Mutating an antibody Fv against a DUF2442 protein

The target was a bacterial DUF2442 domain-containing protein, with the sequence: MDYIPVVIDATYLSDYKIKIIFDNGEKKIADCYKWLQGDIFEPLKSLDYFKKFFVDGWSISWPNGADISPEALYEESELSE

The starting Fv, with heavy (HC) and light (LC) variable domains, was: VH: EVQLVESGGGLIQPGGSLRLSCAASGLDFEYSYMSWVRQAPGKGLEWVSVIWVNLNAYYADSVKGRFTISRDNSKNTLYLQMNSLRAEDTAVYYCARRKNGESSWGQGTLVTVSS VL: DIQMTQSPSSLSASVGDRVTITCQASQDIRGLRNWYQQKPGKAPKLLIYDDSILQTGVPSRFSGSGSGTDFTFTISSLQPEDIATYYCQQLTRSSHTFGQGTRLEIK

Backbone model:
């Protein structure tokens, strides 16, 4: 495992999809709905709350403390052009 | 509407210290990473520093060890502490924020370092 | 430090001309690559995000592209209001370096 993923930017696209830019220059589209399981993620099913994500300096996070690991974003998202 | 207003600039002698402030409004300040960018008169843009939401901070080589970026989320204010100032630090200092593919900049504050 | 070499440093062109500005990093490029416009007395304005994405309200005559170590900014048909200085930028987690700028003037 040579590359350790780090998120440096993120942009809302539509529905539960976020465009992720990693510090190695790769760009991926994360369809986050598959990760919205469990109590801490339940508020994210509201799109108004889902859009409150931010880049914390490592990955994407939400104000209630929910986050998605940068490894999960890197390995389980689709490449963007 | 997002507004960023820098203050604290002025005339200082070499070796002196100065603290810049950037007051932010119209944004979720505590969930935004913030940066300082400077521009010497008649010259180009030079990145100075960034502070992430997790409080990790990074600096351009030209200011490492002399400048410290910090933030106070309760006051929606970004700071730049500048120590051991040199003539080449003379510039307009902008604070800037990017979120969700958008970029916001203040109007800048002038720092002049001269004997 | 990674250096960003932007060329040309200044350019004079006529209305209607195609204008191209190029940036190259001194080392392998990593990160997000943006283009800014700065008019005299004003703060910079983001025009192009992530190589090629135009920001809201930016005219379609502006475009960007990038591959490998080089990325370019193009104005397909220069207009009088495009007089400005243009900057490339590359962002990583630890460095948000700008090119030295290209001053664009109308003949």
């Amino acid at each position: 495992m040579d590359y350790i993923p780090v998120v440096i930017d993120a942009t809302y696209l539509s529905d539960y999809k976020i465009k992720i830019i990693f510090d190695n220059g790769e760009k991926k589209i994360a369809d986050c709905y598959k990760w919205l399981q469990g109590d801490i993620f339940e508020p994210l099913k509201s799109l108004d709350y889902f859009k409150k994500f931010f880049v914390d300096g490592w990955s994407i996070s939400w104000p209630n403390g929910a986050d998605i690991s940068p490894e999960a974003l890197y390995e389980e998202s689709e490449l963007s052009e | 509407e997002v507004q960023l207003v820098e203050s604290g600039g002025g005339l200082i002698q070499p070796g002196g210290s100065l603290r810049l402030s950037c007051a932010a409004s119209g944004l979720d300040f505590e969930y935004s990473y913030m940066s300082w960018v400077r521009q010497a008169p008649g010259k180009g843009l030079e990145w100075v520093s960034v502070i992430w939401v997790n409080l990790n901070a990074y600096y351009a080589d030209s200011v490492k060890g002399r400048f410290t970026i910090s933030r106070d989320n309760s006051k929606n204010t970004l700071y730049l502490q500048m120590n051991s100032l040199r003539a080449e630090d003379t510039a307009v200092y902008y604070c800037a924020r990017r979120k969700n593919g958008e970029s916001s900049w203040g109007q800048g504050t002038l720092v002049t370092v001269s004997s | 430090d990674i250096q960003m070499t932007q060329s040309p440093s200044s350019l004079s062109a006529s209305v209607g001309d195609r204008v191209t500005i190029t940036c190259q990093a001194s080392q392998d490029i990593r990160g997000l690559r943006n283009w800014y416009q700065q008019k005299p007395g004003k703060a910079p304005k983001l025009l192009i995000y992530d190589d090629s994405i135009l920001q809201t309200g930016v005219p379609s005559r502006f475009s960007g592209s990038g591959s490998g170590t080089d990325f370019t900014f193009t104005i397909s048909s220069l207009q009088p209001e495009d007089i400005a200085t243009y900057y490339c930028q590359q962002l990583t987690r630890s460095s948000h370096t700008f090119g030295q700028g290209t001053r664009l003037e109308i003949k």

Numbering is sequential along each chain. Antibody residues carry HC or LC, and unprefixed residues belong to the target. The site included a strand bearing Ile8, Asp9 and Thr11, strand residues Lys19, Ile21 and Lys27, and a loop from Phe53 to Trp58. All structures, and all effects on binding, were computed rather than measured.

The first trial made HC D28T + HC W52F. HC Asp28 had no steady contact, while HC Trp52 in CDR-H2 rested against Ile8, Val55 and Gly57. The pair was predicted to destabilize the complex severely and was dropped. No reliable pose emerged, so neither mutation could be singled out.

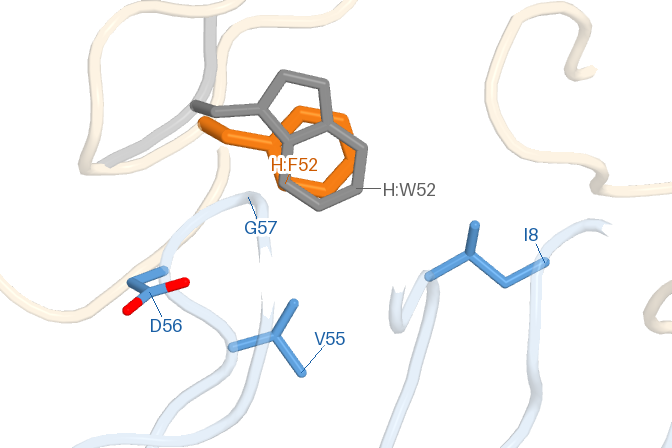
HC W52F beside Ile8, Val55, Asp56 and Gly57, with the old side chain gray, the new one orange and target residues blue. These views use one predicted model apiece and draw its polar contacts as dashes; the description keeps to bonds found in a majority of the models.

Trial 2 combined HC N54T + LC G31L. HC Asn54 lay against Asp56 and hydrogen-bonded to its backbone, and LC Gly31 grazed Ile8 and Asp23 to Gly25. This variant was predicted to bind worse. Threonine kept the Asp56 interactions and leucine only brushed Gly25 and Lys27, so the contacts did not explain the loss.

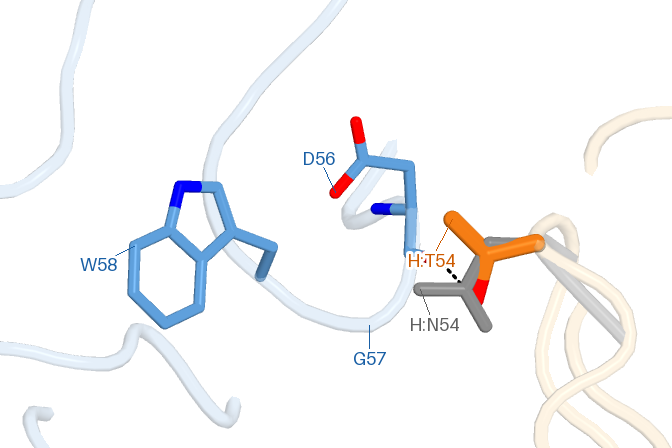
HC N54T with Asp56, Gly57 and Trp58.

Trial 3 made HC N100D + LC G31S + LC D50W. HC Asn100 in CDR-H3 skimmed Ala10 to Tyr12 and Phe53, LC Gly31 had only glancing contacts, and LC Asp50 in CDR-L2 formed salt bridges with Lys19 and Lys27. The trio came out behind in the prediction. Tryptophan spread over Asp9 to Thr11 and Lys19 to Ile21, but the salt bridges vanished, as did the hydrogen bonds from LC Tyr49 to Asp9 and Thr11. The other new residues hardly engaged. Extra packing apparently could not replace the polar interactions.

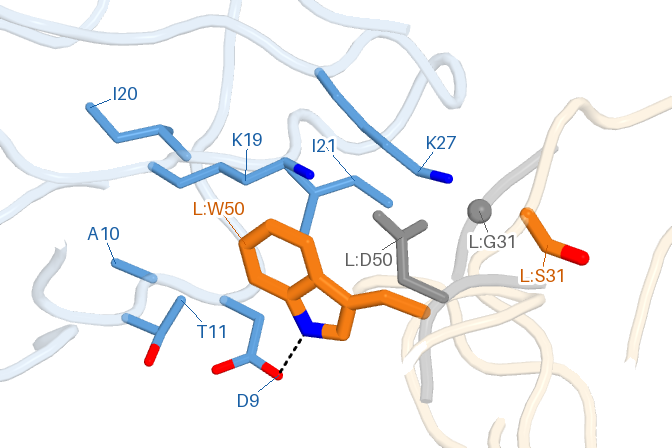
LC D50W + LC G31S with Asp9, Thr11, Lys19, Ile21 and Lys27.

In trial 4, LC L32V + LC D50S changed the leucine lying on Asp9 and Ile21 and the aspartate paired with the lysines. Binding was predicted to diminish. The shorter valine barely reached Ile21, serine kept just a backbone hydrogen bond to Lys27, and LC Tyr49 lost its bond to Asp9. Reduced packing, lost charge pairing or both could have been responsible.

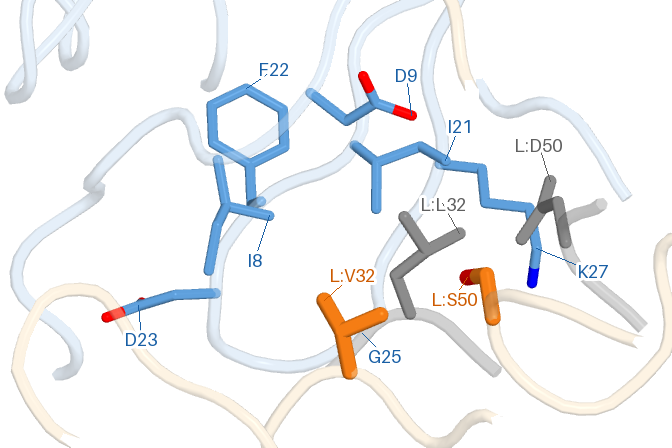
LC L32V + LC D50S with Asp9, Ile21 and Lys27.

Trial 5 introduced HC M34S + HC V53P. HC Met34 made no lasting contact, and HC Val53 sat against Phe54 and Asp56. These were predicted to stabilize the complex, giving a new best design so far. Proline added Val55 to those contacts, and HC Trp52 now touched Asp56. Proline restricts the backbone and may have settled CDR-H2, although the serine, still out of contact, could have helped indirectly.

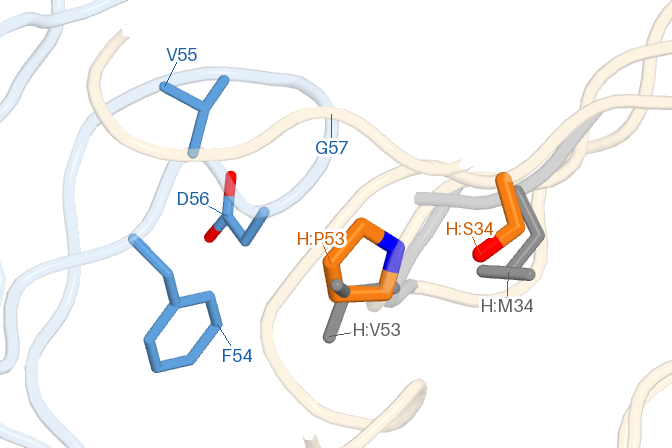
HC M34S + HC V53P with Phe54, Val55 and Asp56.

Trial 6 added HC K99Q + LC I29G. HC Lys99 only brushed Lys52, Phe53 and Phe54, and LC Ile29 had no stable contact. The pair was predicted to boost binding and was carried forward. Glutamine hydrogen-bonded to the Phe53 backbone and lay against Phe54, while HC Asn100 gained packing with Phe53. A neutral amide plausibly suited this spot better than a positive charge near Lys52, though the non-contacting glycine's share was unknown.

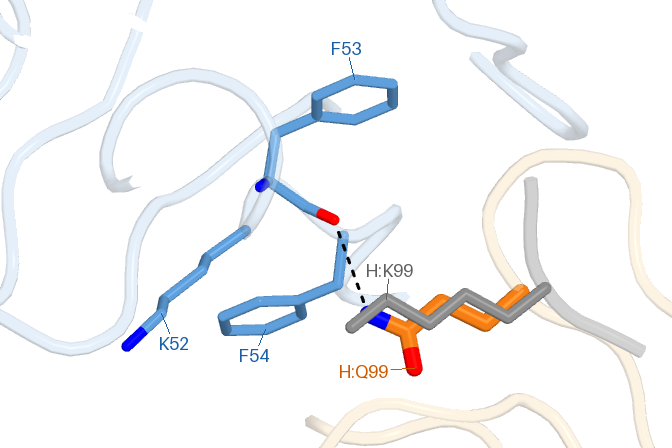
HC K99Q with Lys52, Phe53 and Phe54.

Trial 7 tested LC R30Y + LC Y49H. LC Arg30 leaned on Asn24, and the framework residue LC Tyr49 hydrogen-bonded to Asp9 and touched Ile21. Predicted binding was essentially unchanged, and the pair was not kept. Both replacements made only faint contact, suggesting that the original interactions were not indispensable.

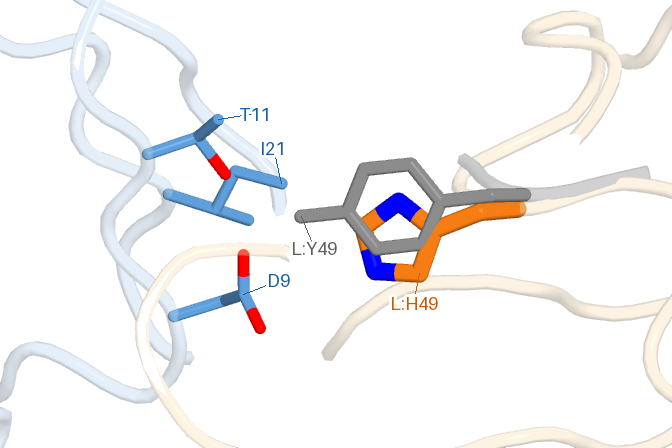
LC Y49H with Asp9, Thr11 and Ile21.

Trial 8 made HC Y31R + LC G31R + LC D50N. HC Tyr31 in CDR-H1 rested on Phe54 and Pro63, LC Gly31 now shared a backbone hydrogen bond with Asp23, and LC Asp50 held the lysines. The variant was predicted to bind far worse, with no trustworthy pose. Losing an aromatic contact and shifting charge toward positive near Lys19 and Lys27 were both plausible causes.

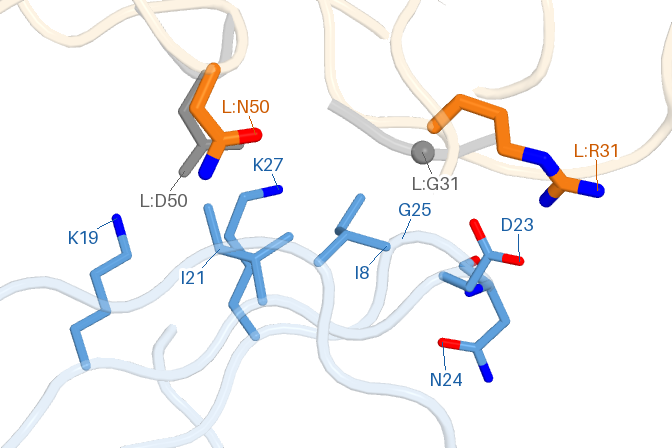
LC G31R + LC D50N, laid onto the earlier design's pose, with Lys19, Asp23 and Lys27.

Trial 9 combined HC W52F + HC R98H + LC L91R. HC Trp52 covered Ile8, Val55 and Gly57, HC Arg98 formed a salt bridge with Asp9, and LC Leu91 grazed Ile8. The trio came out ahead in the prediction and became the best design so far. Phenylalanine lay along Val55 to Gly57, histidine made no steady contact, and the new arginine just reached Ile8 and Asp9. HC Tyr33 gained packing with Asp9 and Val55, and HC Asn54 with Gly57, so repacking may have outweighed the lost salt bridge. Since HC W52F also appeared in the first trial, its effect seemed to depend on context, or HC D28T had caused that setback.

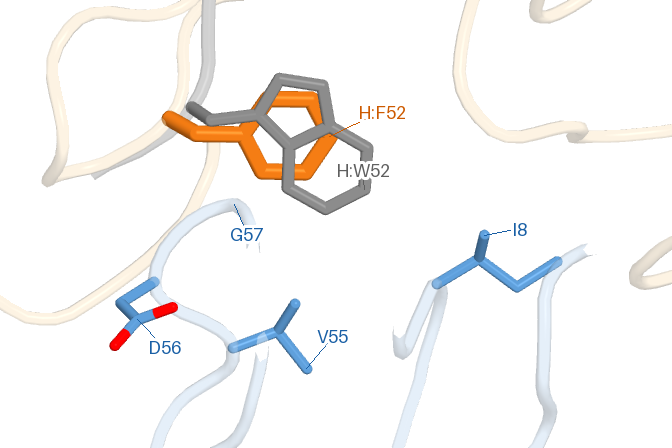
HC W52F with Ile8, Val55, Asp56 and Gly57.

Trial 10 made HC P53R + HC L55G + LC R93Y. HC Pro53 touched Phe54 and Asp56, HC Leu55 had no regular partner, and LC Arg93 in CDR-L3 touched Val6 and paired with Asp23. The prediction hardly moved, and the best design so far stood. Arginine kept the proline's contacts, glycine made none, and tyrosine only skimmed Ile8 and Asp23. Neither the proline nor that salt bridge appeared essential.

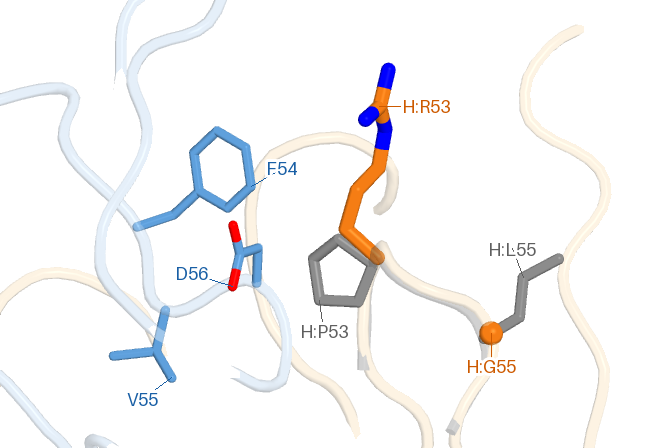
HC P53R + HC L55G with Phe54, Val55 and Asp56.

In trial 11, the mutations were HC N54G + HC N100G + LC R30V. HC Asn54 gripped Asp56 and Gly57, HC Asn100 bonded to the Tyr12 backbone and touched Phe53, and LC Arg30 lay on Asn24 and Gly25. Binding was predicted to diminish sharply. HC Gly54 kept only the backbone-to-backbone bond with Asp56, while the other replacements barely made contact. Stripping away the asparagine side chains probably cost more than a new salt bridge from LC Arg91 to Asp9 returned.

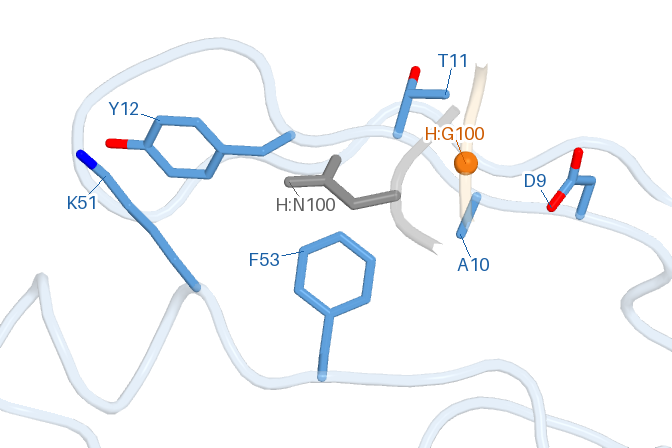
HC N100G with Ala10, Thr11, Tyr12 and Phe53.

Trial 12 tried HC S32N + HC Y33W in CDR-H1. HC Ser32 brushed Phe54, while HC Tyr33 hydrogen-bonded to Asp9 and pressed against it and Val55. The pair fell far behind in the prediction. Asparagine had no steady contact, and tryptophan only grazed Ile8, Asp9 and Val55. The bulkier ring, lacking a hydroxyl, probably fitted this partly polar spot poorly.

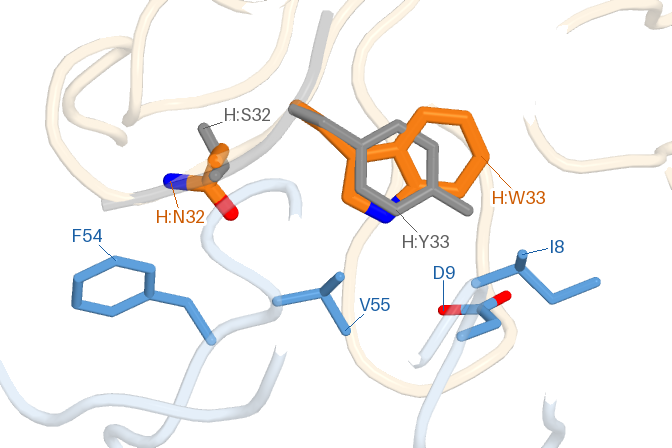
HC S32N + HC Y33W with Asp9, Phe54 and Val55.

Trial 13 made HC N100S + LC L32I + LC R93E. The original residues contacted Tyr12 and Phe53, Asp9 and Ile21, and Val6 and Asp23, respectively. This variant was predicted to bind worse. Serine kept the Tyr12 bond but lost Phe53, isoleucine preserved the packing and added Ile8, and glutamate sat close to Asp23. Since tyrosine had been tolerated at LC position 93, charge repulsion or the lost Phe53 contact seemed likelier causes than the missing salt bridge.

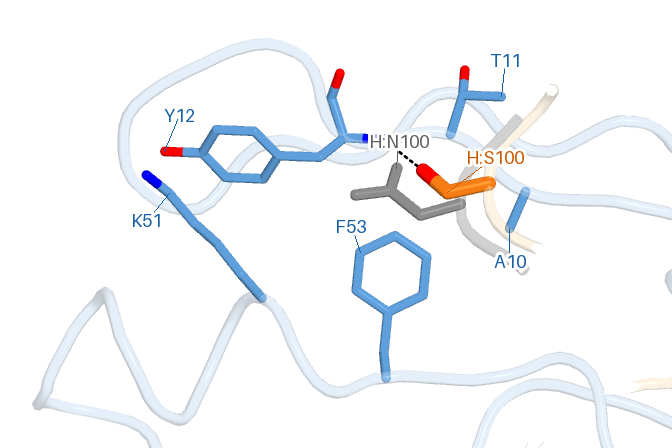
HC N100S with Thr11, Tyr12 and Phe53.

Trial 14 paired HC F52I + HC N54D, changing residues that together covered Val55 to Gly57. They were predicted to destabilize the complex greatly. Isoleucine barely reached Gly57, aspartate kept only the backbone-to-backbone bond, and HC Tyr33 lost Asp9. A flat ring probably covered this loop better, and a carboxylate, unable to donate hydrogen bonds as an amide does, may also have been repelled by Asp56.

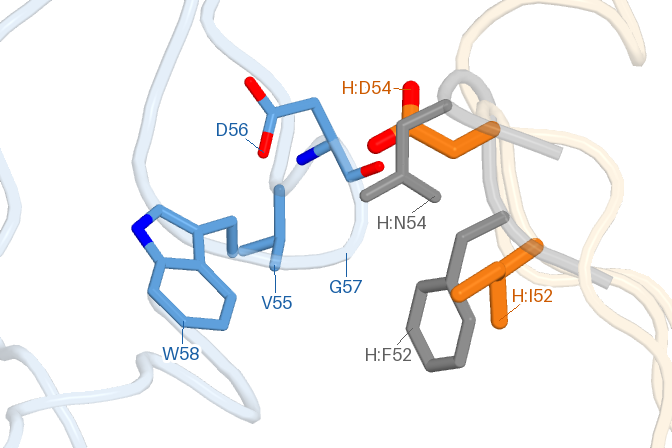
HC F52I + HC N54D with Val55, Asp56 and Gly57.

Trial 15 made HC Y31A + LC D50Y, replacing the ring on Phe54 and Pro63 and the partner of Lys19 and Lys27. The variant was predicted to bind much worse and could not be placed with confidence. Both positions had also changed in trial 8, so their contributions remained entangled.

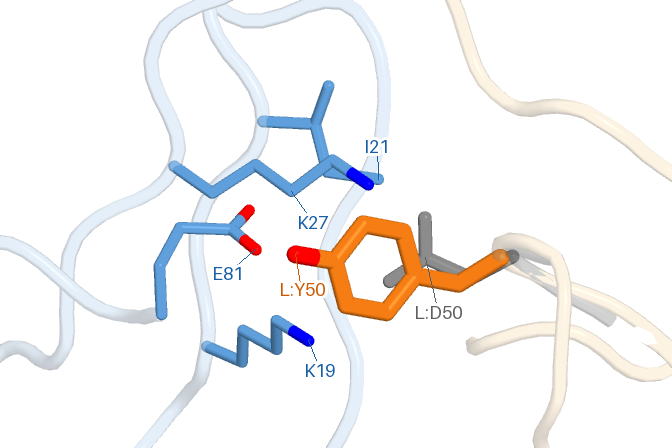
LC D50Y, laid onto the earlier design's pose, with Lys19, Ile21 and Lys27.

Trial 16 combined HC N54D + HC N100Y, replacing the asparagines bonded to the backbones of Asp56 and Tyr12. The pair came out far behind in the prediction, without a dependable pose. Acid beside Asp56 and bulk at HC position 100 were both possible explanations.

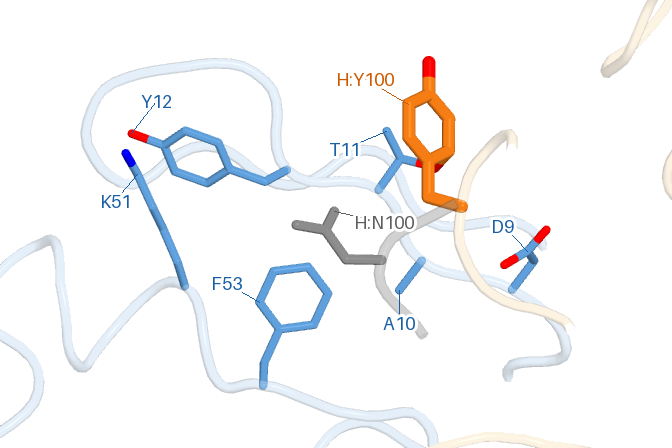
HC N100Y with Thr11, Tyr12 and Phe53.

The overall best came from trial 9 and carried HC M34S + HC W52F + HC V53P + HC R98H + HC K99Q + LC I29G + LC L91R. It was predicted to bind far better than the start, with a confidently modelled interface. Its sequence was: VH: EVQLVESGGGLIQPGGSLRLSCAASGLDFEYSYSSWVRQAPGKGLEWVSVIFPNLNAYYADSVKGRFTISRDNSKNTLYLQMNSLRAEDTAVYYCARHQNGESSWGQGTLVTVSS VL: DIQMTQSPSSLSASVGDRVTITCQASQDGRGLRNWYQQKPGKAPKLLIYDDSILQTGVPSRFSGSGSGTDFTFTISSLQPEDIATYYCQQRTRSSHTFGQGTRLEIK

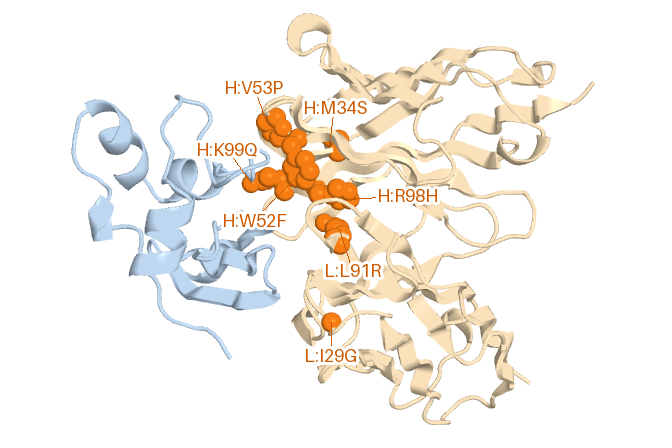
The final complex, with the target pale blue, the binder pale orange and side chains differing from the start as orange spheres.

Because mutations came in groups, the preferences at single positions remained inferences. The predictions favored aromatic rings at HC 31, against Phe54 and Pro63, and at HC 52, along Val55 to Gly57, with HC Tyr33 bridging Asp9 and Val55. They favored neutral amides that bonded to exposed target backbone: HC Asn54 at Asp56, HC Gln99 at Phe53 and HC Asn100 at Tyr12. On the light chain, they favored LC Asp50 facing Lys19 and Lys27, and a leucine-sized hydrophobic side chain at LC 32 against Ile21. HC 53, LC 30 and LC 49 appeared more forgiving. The changes to avoid, by these predictions, were removing the LC 50 charge, losing the aromatic rings, enlarging HC 33, replacing the contacting asparagines, and placing acids beside Asp56 or Asp23.